The target is a barstar family protein from Mycobacteriales, possibly one domain of a longer sequence. The best-known barstar is a small bacterial protein that inhibits the ribonuclease barnase.

Target sequence: MSALRARLQDTGYVVRDVRAAKMTTVAGVFDEFAAALQFPFYFGENKDAFDECLADLDDFVGLAFGYVVMVRDAELLLAAEPQQRVWFFDAMDCAARVWAARPTPIAFRVVLQGVPARIRQGFSGEDLPTLRLPS

The binder is a nanobody, a single antibody domain that reaches its target mainly through three loops, CDR1, CDR2 and CDR3. Its residues are numbered sequentially along the chain, not by an antibody scheme.

Starting nanobody: QVKLEESGGGLVQAGRSLRLSCAASEHLSSSYTMGWFRQAPGKERESVAVILLASGSTSYADSVKGRFTISRDNAKKTLYLQMNSLKPEDTAVYYCAALDLDYPLSTSWGQGTQVTVSS

This is the structural model for those sequences.
Amino acid sequence: MSALRARLQDTGYVVRDVRAAKMTTVAGVFDEFAAALQFPFYFGENKDAFDECLADLDDFVGLAFGYVVMVRDAELLLAAEPQQRVWFFDAMDCAARVWAARPTPIAFRVVLQGVPARIRQGFSGEDLPTLRLPS
Amino acid sequence: QVKLEESGGGLVQAGRSLRLSCAASEHLSSSYTMGWFRQAPGKERESVAVILLASGSTSYADSVKGRFTISRDNAKKTLYLQMNSLKPEDTAVYYCAALDLDYPLSTSWGQGTQVTVSS
């Protein structure tokens, strides 16, 4: 996994870690993403505001060829609110489409670390690219 | 694998201009995005400007908007960065980069060219 992180950084991507242990609820997702991706002080901590901030990453963490969110211990993601996992992956897919549609297309990717196969089968967006390389 | 070679760096006084060039070893298809990145000592490499070869659309980092212009001469396989109103904060090694959007982990990098802006 450290080899993947180094490779992604060498690709001209901005790479940020989020800890699924801190994201067992939607509120935790908002807090962890806001810290990792430098959302502005006025972030409203609701789903619409979250989508808007994910579309403005170049204003927060800078221009890049791509943005990668690395989810550590992804089995714990929304473990207290598992029905919200569909929302989370739909939001990630929507962000990826928004960035791909920019006049200079920019990659937006989510890498799930430590995920058993059953958790990956639970997300609805097959369009979300998975960067899978054994370390 | 495309090879990229930067030129045009040097020592320049604040307020002056430089033009960087990046020669590609081969013609790059419309599936590519290209960019200029810079790295100052002790800092992470950051994107400065990006251009999509299919359309010529451009994007810039906020710190350089209005001062820097990225452009490409398709016939010469050359990427340019016009840097106007240079500031000491622009001092860095500048790298040319090419990314095939069809193969997003395959960025090619140049060796870099030093730009030093003195006050």
């Amino acid at each position: 996994m450290s080899a993947l992180r180094a490779r992604l950084q060498d690709t001209g991507y901005v790479v940020r870690d989020v800890r699924a242990a801190k994201m067992t609820t939607v509120a935790g997702v908002f807090d962890e993403f806001a810290a990792a991706l430098q959302f502005p002080f006025y972030f409203g901590e609701n789903k619409d505001a979250f989508d808007e901030c994910l579309a403005d990453l170049d204003d927060f963490v800078g221009l890049a060829f791509g943005y990668v969110v690395m989810v550590r211990d992804a089995e714990l993601l929304l473990a207290a609110e598992p029905q919200q996992r569909v929302w989370f992956f739909d939001a990630m897919d929507c962000a990826a489409r928004v960035w791909a549609a920019r006049p200079t297309p920019i990659a937006f990717r989510v890498v799930l670390q430590g995920v058993p196969a059953r958790i990956r089968q639970g997300f609805s967006g097959e369009d979300l690219p998975t960067l899978r390389l054994p370390s | 694998q495309v090879k990229l070679e930067e030129s045009g760096g040097g020592l320049v006084q604040a307020g002056r201009s430089l033009r960087l060039s990046c020669a590609a070893s081969e013609h790059l298809s419309s599936s590519y995005t290209m960019g200029w990145f810079r790295q100052a000592p002790g800092k992470e490499r950051e994107s400065v400007a990006v251009i999509l070869l299919a359309s010529g659309s451009t994007s810039y980092a906020d710190s350089v908007k209005g001062r820097f212009t990225i452009s490409r001469d398709n016939a010469k396989k050359t990427l340019y960065l016009q840097m106007n109103s240079l500031k000491p904060e622009d001092t860095a090694v500048y790298y040319c980069a090419a990314l095939d959007l069809d193969y997003p982990l395959s960025t090619s990098w140049g060796q870099g060219t030093q730009v030093t802006v003195s006050s």

The site on the target combines a helical stretch, Arg7 to Thr11, with loops holding Gly12 and Tyr13, Gly62 to Phe65, and Pro103 to Ile106. Much of it is nonpolar, notably Leu63, Phe65, Pro103 and Pro105, but polar Thr104 and the exposed backbone also offer hydrogen bonds. In the starting design, CDR2 covers the 103 to 105 loop, while CDR3 reaches Phe65 and the helical stretch.

All structures and outcomes here are computed by a prediction model, not measured, and real binding may differ.

### Design 1: L52Y

Leu52 sits in the binder's CDR2, against the target's Thr104 and Pro105. What happens when this greasy side chain becomes a larger aromatic one with a hydroxyl?

The design ranks better, and Tyr52 is carried forward. It rests on the same two residues, Thr104 and Pro105, as leucine did. Tyrosine's broad ring probably suits the proline surface well. Elsewhere, the backbone hydrogen bond from the binder's Leu105 to the target's Arg7 disappears, evidently without spoiling the result.

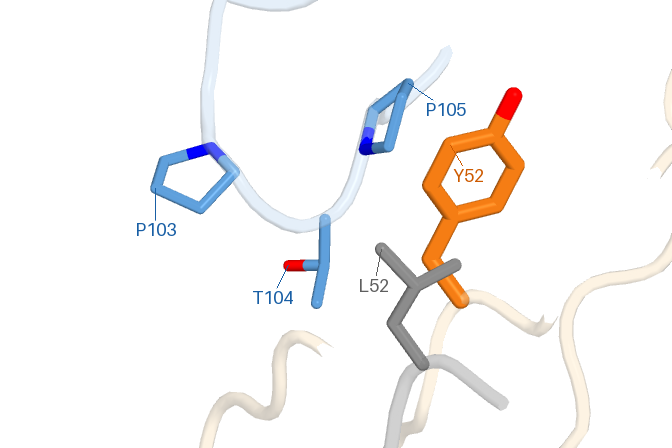
L52Y in close-up, with the old side chain in gray, the new one in orange and the target's Pro103, Thr104 and Pro105 in blue. These views use one predicted model apiece and draw its polar contacts as dashes; the description keeps to bonds found in a majority of the models.

### Design 2: Y52S/L53A/S57R

Now three CDR2 positions change in the best design so far. Can the loop work with a small serine at 52, alanine at 53 and a long, charged arginine at 57?

The calculation strongly disfavors it, so all three mutations are dropped. Tyr52 had covered Thr104 and Pro105, and Ser57 had touched Pro103; Leu53 had no steady contact. The model no longer places the binder with confidence, so the new contacts cannot be read. Losing the aromatic surface at 52 may contribute, but the three mutations are not separated.

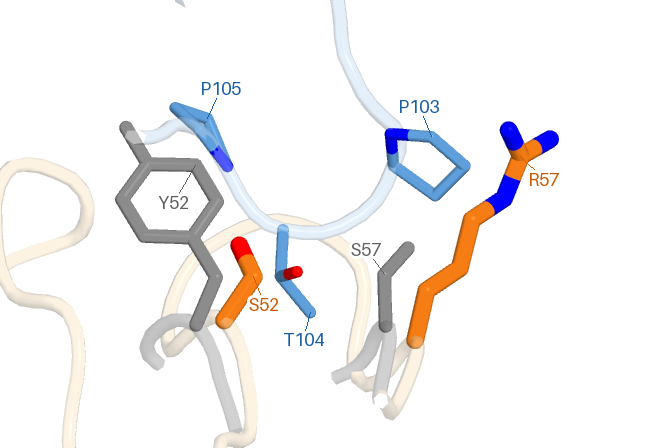
Y52S and S57R in close-up, with the target's Pro103, Thr104 and Pro105.

### Design 3: V50A/S59R

Val50 and Ser59 are both in CDR2. Would trimming the valine to alanine, while replacing the serine with bulky, positively charged arginine, improve the fit?

This design ranks far worse, and the best design so far stands. Val50 had packed against Leu63, Phe65 and Thr104, while Ser59 touched Leu63 and hydrogen-bonded to Thr104. Neither replacement has a dependable modelled position. Alanine offers less nonpolar surface than valine, a likely handicap here, though arginine's share of the blame is unknown.

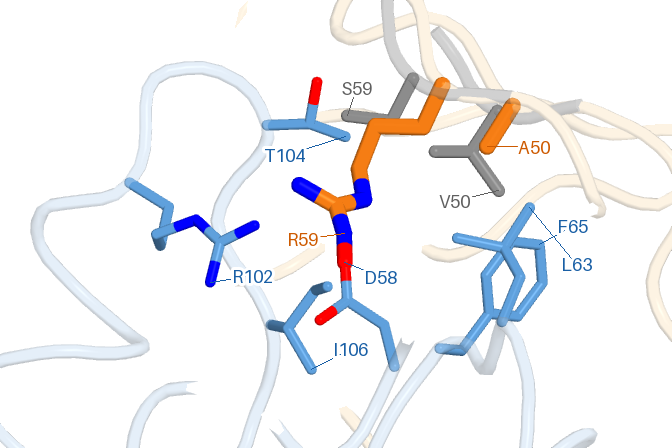
V50A and S59R in close-up, with the target's Asp58, Leu63, Phe65, Arg102, Thr104 and Ile106.

### Design 4: Y103N

Tyr103 belongs to CDR3 but has no steady contact with the target. Does it matter if this large aromatic residue becomes a smaller, polar asparagine?

Hardly: the design ranks about level with the best design so far, which is kept unchanged. Asn103 also lacks a steady target contact. The likely reason is simply that the side chain at 103 does little at this interface, so the mutation is predicted to be tolerated.

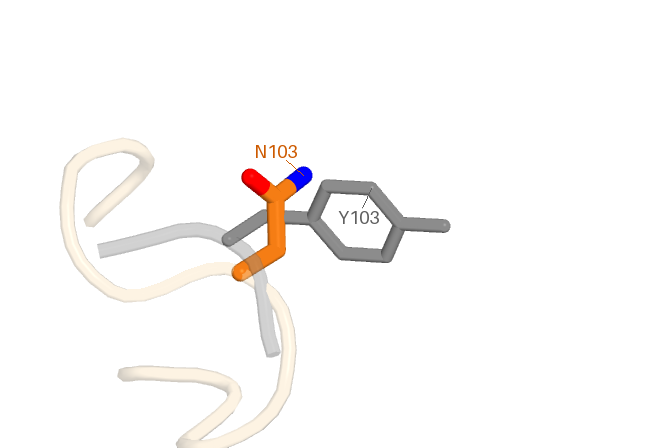
Y103N in close-up, with no target residue near enough to be drawn.

### Design 5: Y52F/T107L

Phenylalanine keeps the ring of Tyr52 but loses its hydroxyl. In CDR3, leucine replaces Thr107, whose side chain hydrogen-bonds to the backbone of the target's Thr11. Is the greasier pair an advantage?

Together the mutations are predicted to be severely damaging, and neither is kept. The binder's placement becomes uncertain, leaving no reliable new contacts to compare. Leucine cannot make the hydrogen bond that threonine's side chain made, which may hurt, but the loss of the hydroxyl at 52 could matter too.

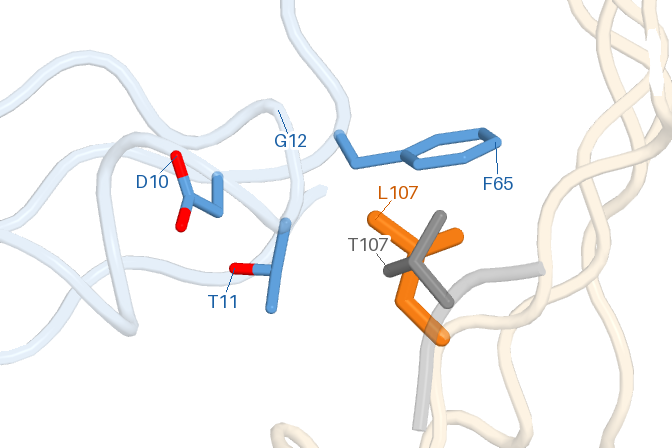
T107L in close-up, with the target's Asp10, Thr11, Gly12 and Phe65.

### Design 6: T33N/A54G

Thr33, in CDR1, lies against the target's Phe65. Ala54, in CDR2, has no steady contact. What do asparagine at 33 and glycine at 54 bring?

The pair ranks better, and both mutations join the best design so far. Asn33 stays against Phe65, and its side chain also hydrogen-bonds to the backbone of Pro105. That added polar contact plausibly helps. Gly54 still touches nothing steadily, but the backbone of nearby Ser57 now hydrogen-bonds to Thr104. Leu105 gives up contacts with Thr11 and Pro134. The two mutations' separate effects remain unknown.

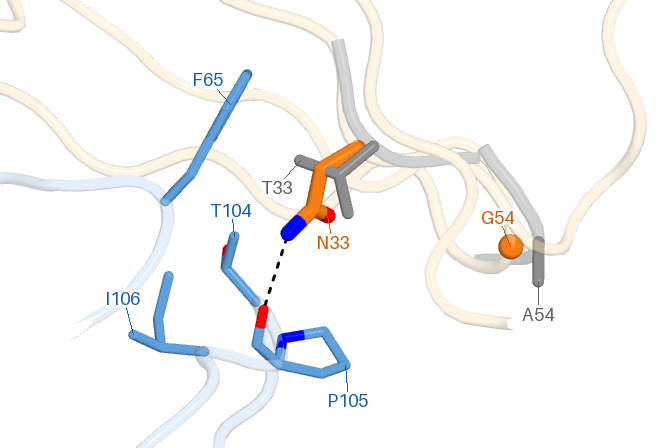
T33N and A54G in close-up, with the target's Phe65, Thr104, Pro105 and Ile106.

### Design 7: N33T/A97N/L99F

Here position 33 returns to threonine, while two CDR3 residues near Phe65 change: Ala97 to polar asparagine and Leu99 to aromatic phenylalanine. Is this a better way to meet Phe65?

The calculation heavily disfavors the trio, and none of it is retained. Before the change, Ala97 touched Phe65 and Leu99 packed against both Tyr13 and Phe65. Afterward, the model finds no trustworthy placement. Since Thr33 served in earlier designs, the CDR3 mutations are likelier culprits, perhaps through polar asparagine facing a nonpolar ring.

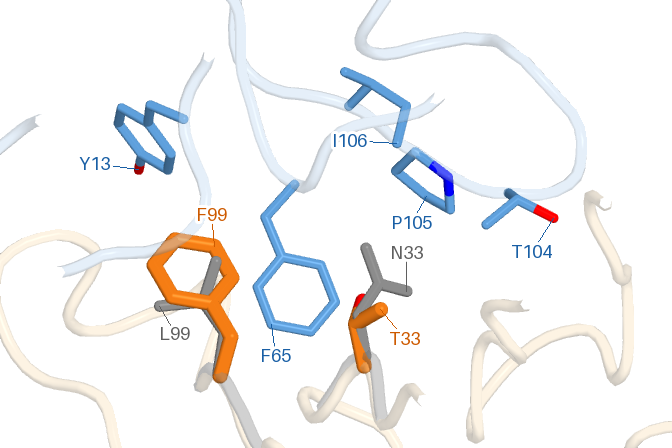
N33T and L99F in close-up, laid onto the earlier design's pose, with the target's Tyr13, Phe65, Thr104, Pro105 and Ile106.

### Design 8: N33D/S57R/S59W

Asp33 is similar in size to asparagine but negatively charged. In CDR2, two small serines give way to arginine at 57 and tryptophan at 59. Can the interface absorb all this?

It ranks far worse, so Asn33, Ser57 and Ser59 remain. They had supplied hydrogen bonds to the Pro105 backbone and to Thr104, along with contacts to Phe65 and Pro103. The variant's own contacts are too uncertain to interpret. Large side chains replacing two small serines may crowd the interface, though the change of charge at 33 is another possibility.

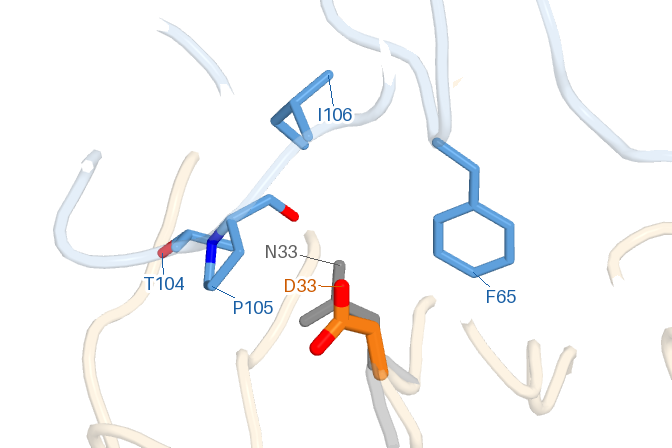
N33D in close-up, laid onto the earlier design's pose, with the target's Phe65, Thr104, Pro105 and Ile106.

### Design 9: N33Y/A97D

Both Asn33 and Ala97 touch the target's Phe65. What if the first becomes a large aromatic tyrosine and the second a negatively charged aspartate?

The result is a large drop in rank, and the best design so far is unchanged. Asn33's hydrogen bond to the Pro105 backbone and Ala97's nonpolar contact can no longer be counted on, because the predicted placement is unclear. A charge beside Phe65 is a poor chemical match and may explain part of the loss; the pairing hides how much comes from Tyr33.

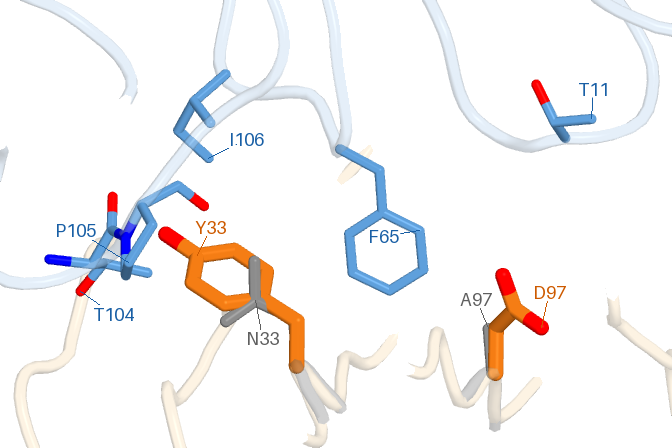
N33Y and A97D in close-up, laid onto the earlier design's pose, with the target's Thr11, Phe65, Thr104, Pro105 and Ile106.

### Design 10: A97F/L101N

Perhaps position 97 prefers something nonpolar but bigger. Phenylalanine tests that, while Leu101, a CDR3 residue resting on Pro105, becomes polar asparagine. Does the exchange pay?

No, the combination is predicted to be highly damaging, and it is set aside. Small Ala97 had met Phe65, and Leu101 had covered Pro105; neither replacement gets a confident position. Phenylalanine may be too bulky for the place alanine occupies, but losing leucine's nonpolar surface at 101 could also contribute.

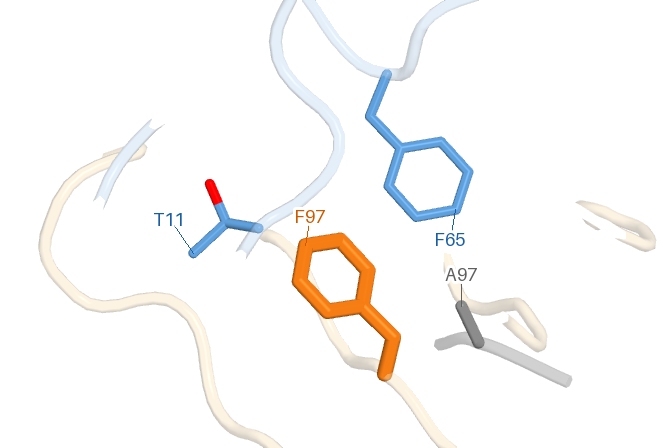
A97F in close-up, with the target's Thr11 and Phe65.

### Design 11: S57L/S59P

In CDR2, Ser57 touches Pro103 and Ser59 hydrogen-bonds to Thr104. Would greasy leucine and rigid proline serve better?

The design ranks far worse, and the serines stay. Yet Leu57 keeps the contact with Pro103 and the backbone hydrogen bond to Thr104, while Pro59 packs on Leu63 and Thr104. Ser55 even gains a side-chain hydrogen bond to the Pro103 backbone. Proline cannot replace the side-chain hydrogen bond of Ser59, a probable cost, but the contacts do not explain so large a fall.

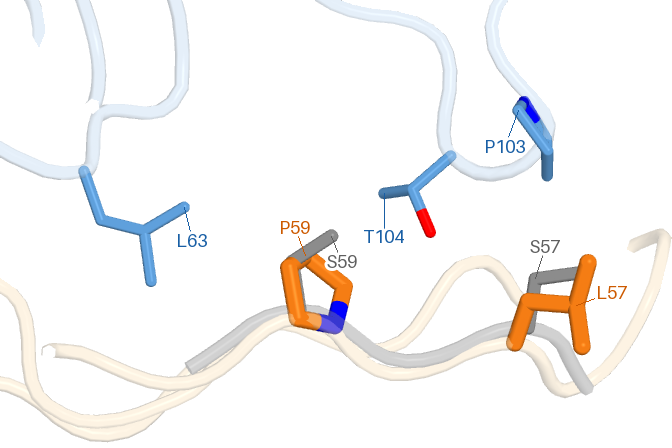
S57L and S59P in close-up, with the target's Leu63, Pro103 and Thr104.

### Design 12: G35F/S59Y/L105G

Gly35, in CDR1, only grazes Phe65. Can phenylalanine fill out that position while Ser59 becomes tyrosine and CDR3's Leu105 shrinks to glycine?

This trio is strongly disfavored by the calculation, and nothing is carried forward. Ser59 had hydrogen-bonded to Thr104, and Leu105 had packed on Arg7 and Leu8. With the binder's placement now in doubt, new contacts cannot be assigned. Glycine has no side chain to cover those helical residues, a likely weakness, but this does not isolate the effect of either aromatic mutation.

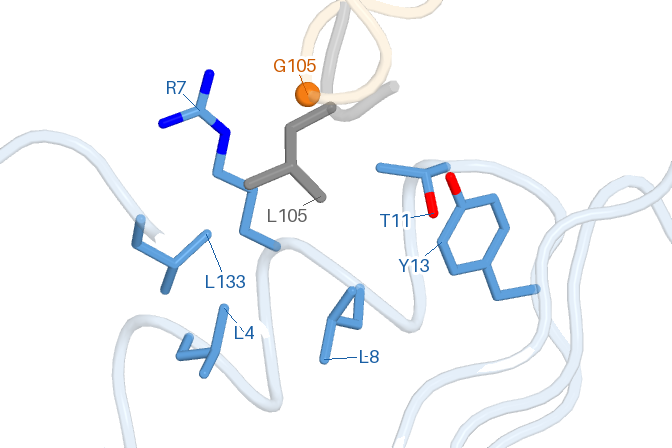
L105G in close-up, laid onto the earlier design's pose, with the target's Leu4, Arg7, Leu8, Thr11, Tyr13 and Leu133.

### Design 13: S57T/S59A/L105V

These are gentler changes: threonine for Ser57, alanine for Ser59 and valine for Leu105. Are near relatives good enough?

The design ranks worse, though without the severe drop seen in the previous one, and the best design so far is retained. Thr57 keeps its old contacts and adds side-chain hydrogen bonds to Thr104 and the Pro103 backbone. Against that, Ala59 loses serine's hydrogen bond, and Val105 merely brushes Thr11 instead of covering Arg7 and Leu8. Valine's shorter side chain may account for some of the loss.

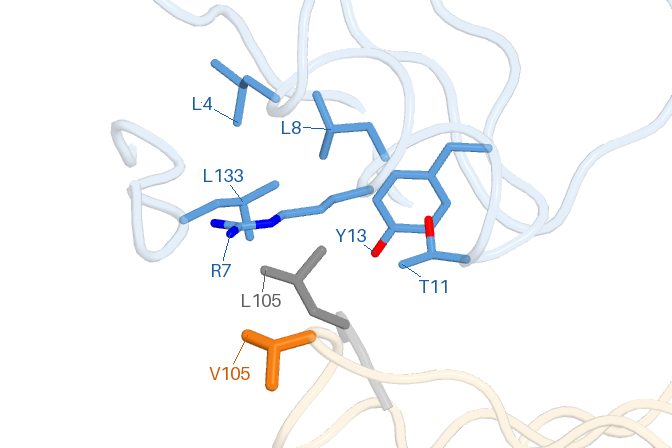
L105V in close-up, with the target's Leu4, Arg7, Leu8, Thr11, Tyr13 and Leu133.

### Design 14: G35Y/V50L/Y103N

Tyrosine now takes position 35, leucine lengthens the nonpolar side chain at 50, and Asn103 returns. How does the combination fare?

It ranks better and becomes the best design so far, with all three mutations kept. Tyr35 packs on Ala64 and Phe65, and its side chain hydrogen-bonds to the Ala64 backbone. Leu50 shifts toward Thr104 and Ile106, leaving Leu63 and Phe65. Framework residues Arg45 and Ser47 gain side-chain hydrogen bonds to the backbones of Asp10 and Leu63, while Thr107 loses its bond to Thr11. Tyr35's mix of ring and hydroxyl plausibly helps, but its contribution is not isolated.

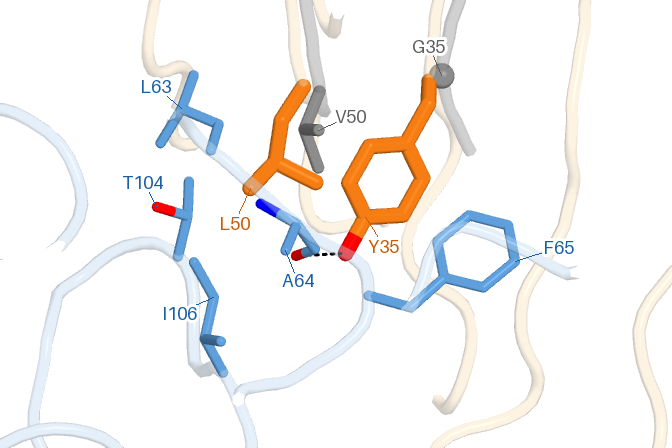
G35Y and V50L in close-up, with the target's Leu63, Ala64, Phe65, Thr104 and Ile106.

### Design 15: Y52T/L105F

Tyr52 still covers Thr104 and Pro105, and Leu105 still packs on Arg7. Could a smaller threonine at 52 and an aromatic phenylalanine at 105 do these jobs?

The pair ranks far lower, so both original residues remain. The model gives neither replacement a confident place at the interface. Threonine offers much less surface than tyrosine for covering Pro105, which may be harmful, while the separate effect of Phe105 stays unresolved.

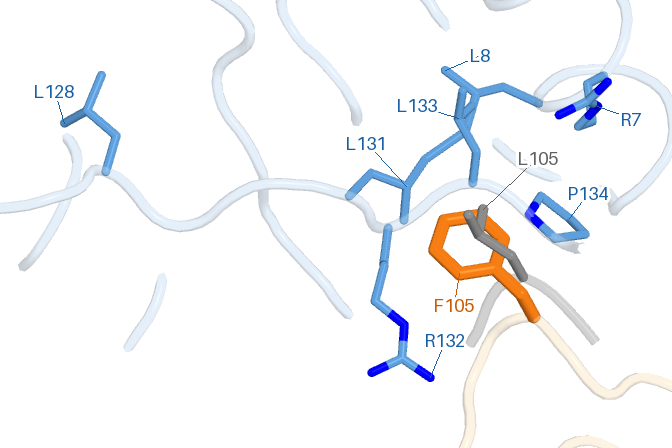
L105F in close-up, with the target's Arg7, Leu8, Leu128, Leu131, Arg132, Leu133 and Pro134.

### The best design and its lessons

The best design overall is the one from G35Y/V50L/Y103N, which also carries L52Y and T33N/A54G. It ranks far better than the starting nanobody, and its predicted interface is confident.

Final nanobody: QVKLEESGGGLVQAGRSLRLSCAASEHLSSSYNMYWFRQAPGKERESVALIYLGSGSTSYADSVKGRFTISRDNAKKTLYLQMNSLKPEDTAVYYCAALDLDNPLSTSWGQGTQVTVSS

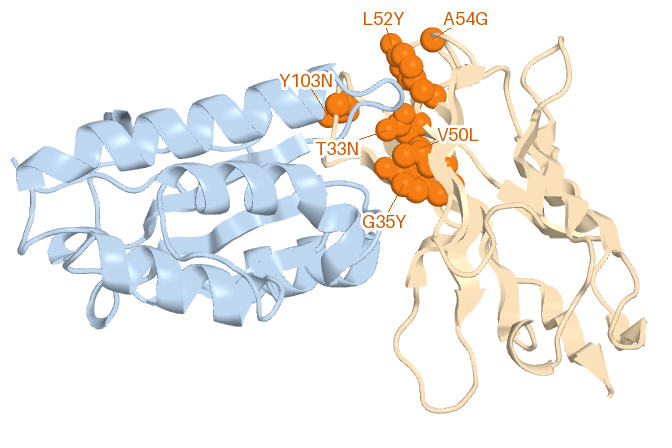
The whole final complex, with the target in pale blue, the binder in pale orange and the side chains that differ from the start as orange spheres.

For the target's 103 to 106 loop, the predictions favor a binder with tyrosine at 52, the clearest lesson because L52Y was tested alone. Asparagine at 33 adds a hydrogen bond to the Pro105 backbone, and leucine at 50 offers nonpolar cover, though both arrived with other mutations. Serines at 57 and 59 are the safest choices seen: every replacement came in a losing combination, even when some contacts survived.

Around Phe65, the predictions favor small, nonpolar Ala97 alongside Leu99. Asparagine, aspartate and phenylalanine at 97 all appeared in designs that fell sharply, so polarity, charge and bulk there are best avoided. Tyrosine at 35 looks promising, but phenylalanine's failure in different company does not prove that the hydroxyl is essential.

Toward the helical stretch, Leu105 is worth keeping for its contact with Arg7; glycine, valine and phenylalanine all featured in poorer designs. Position 103 is more forgiving, as it makes no steady contact and accepts asparagine with little change. The broad pattern is nonpolar cover joined to a few well-placed polar groups, with bulk added only where the site appears to accept it.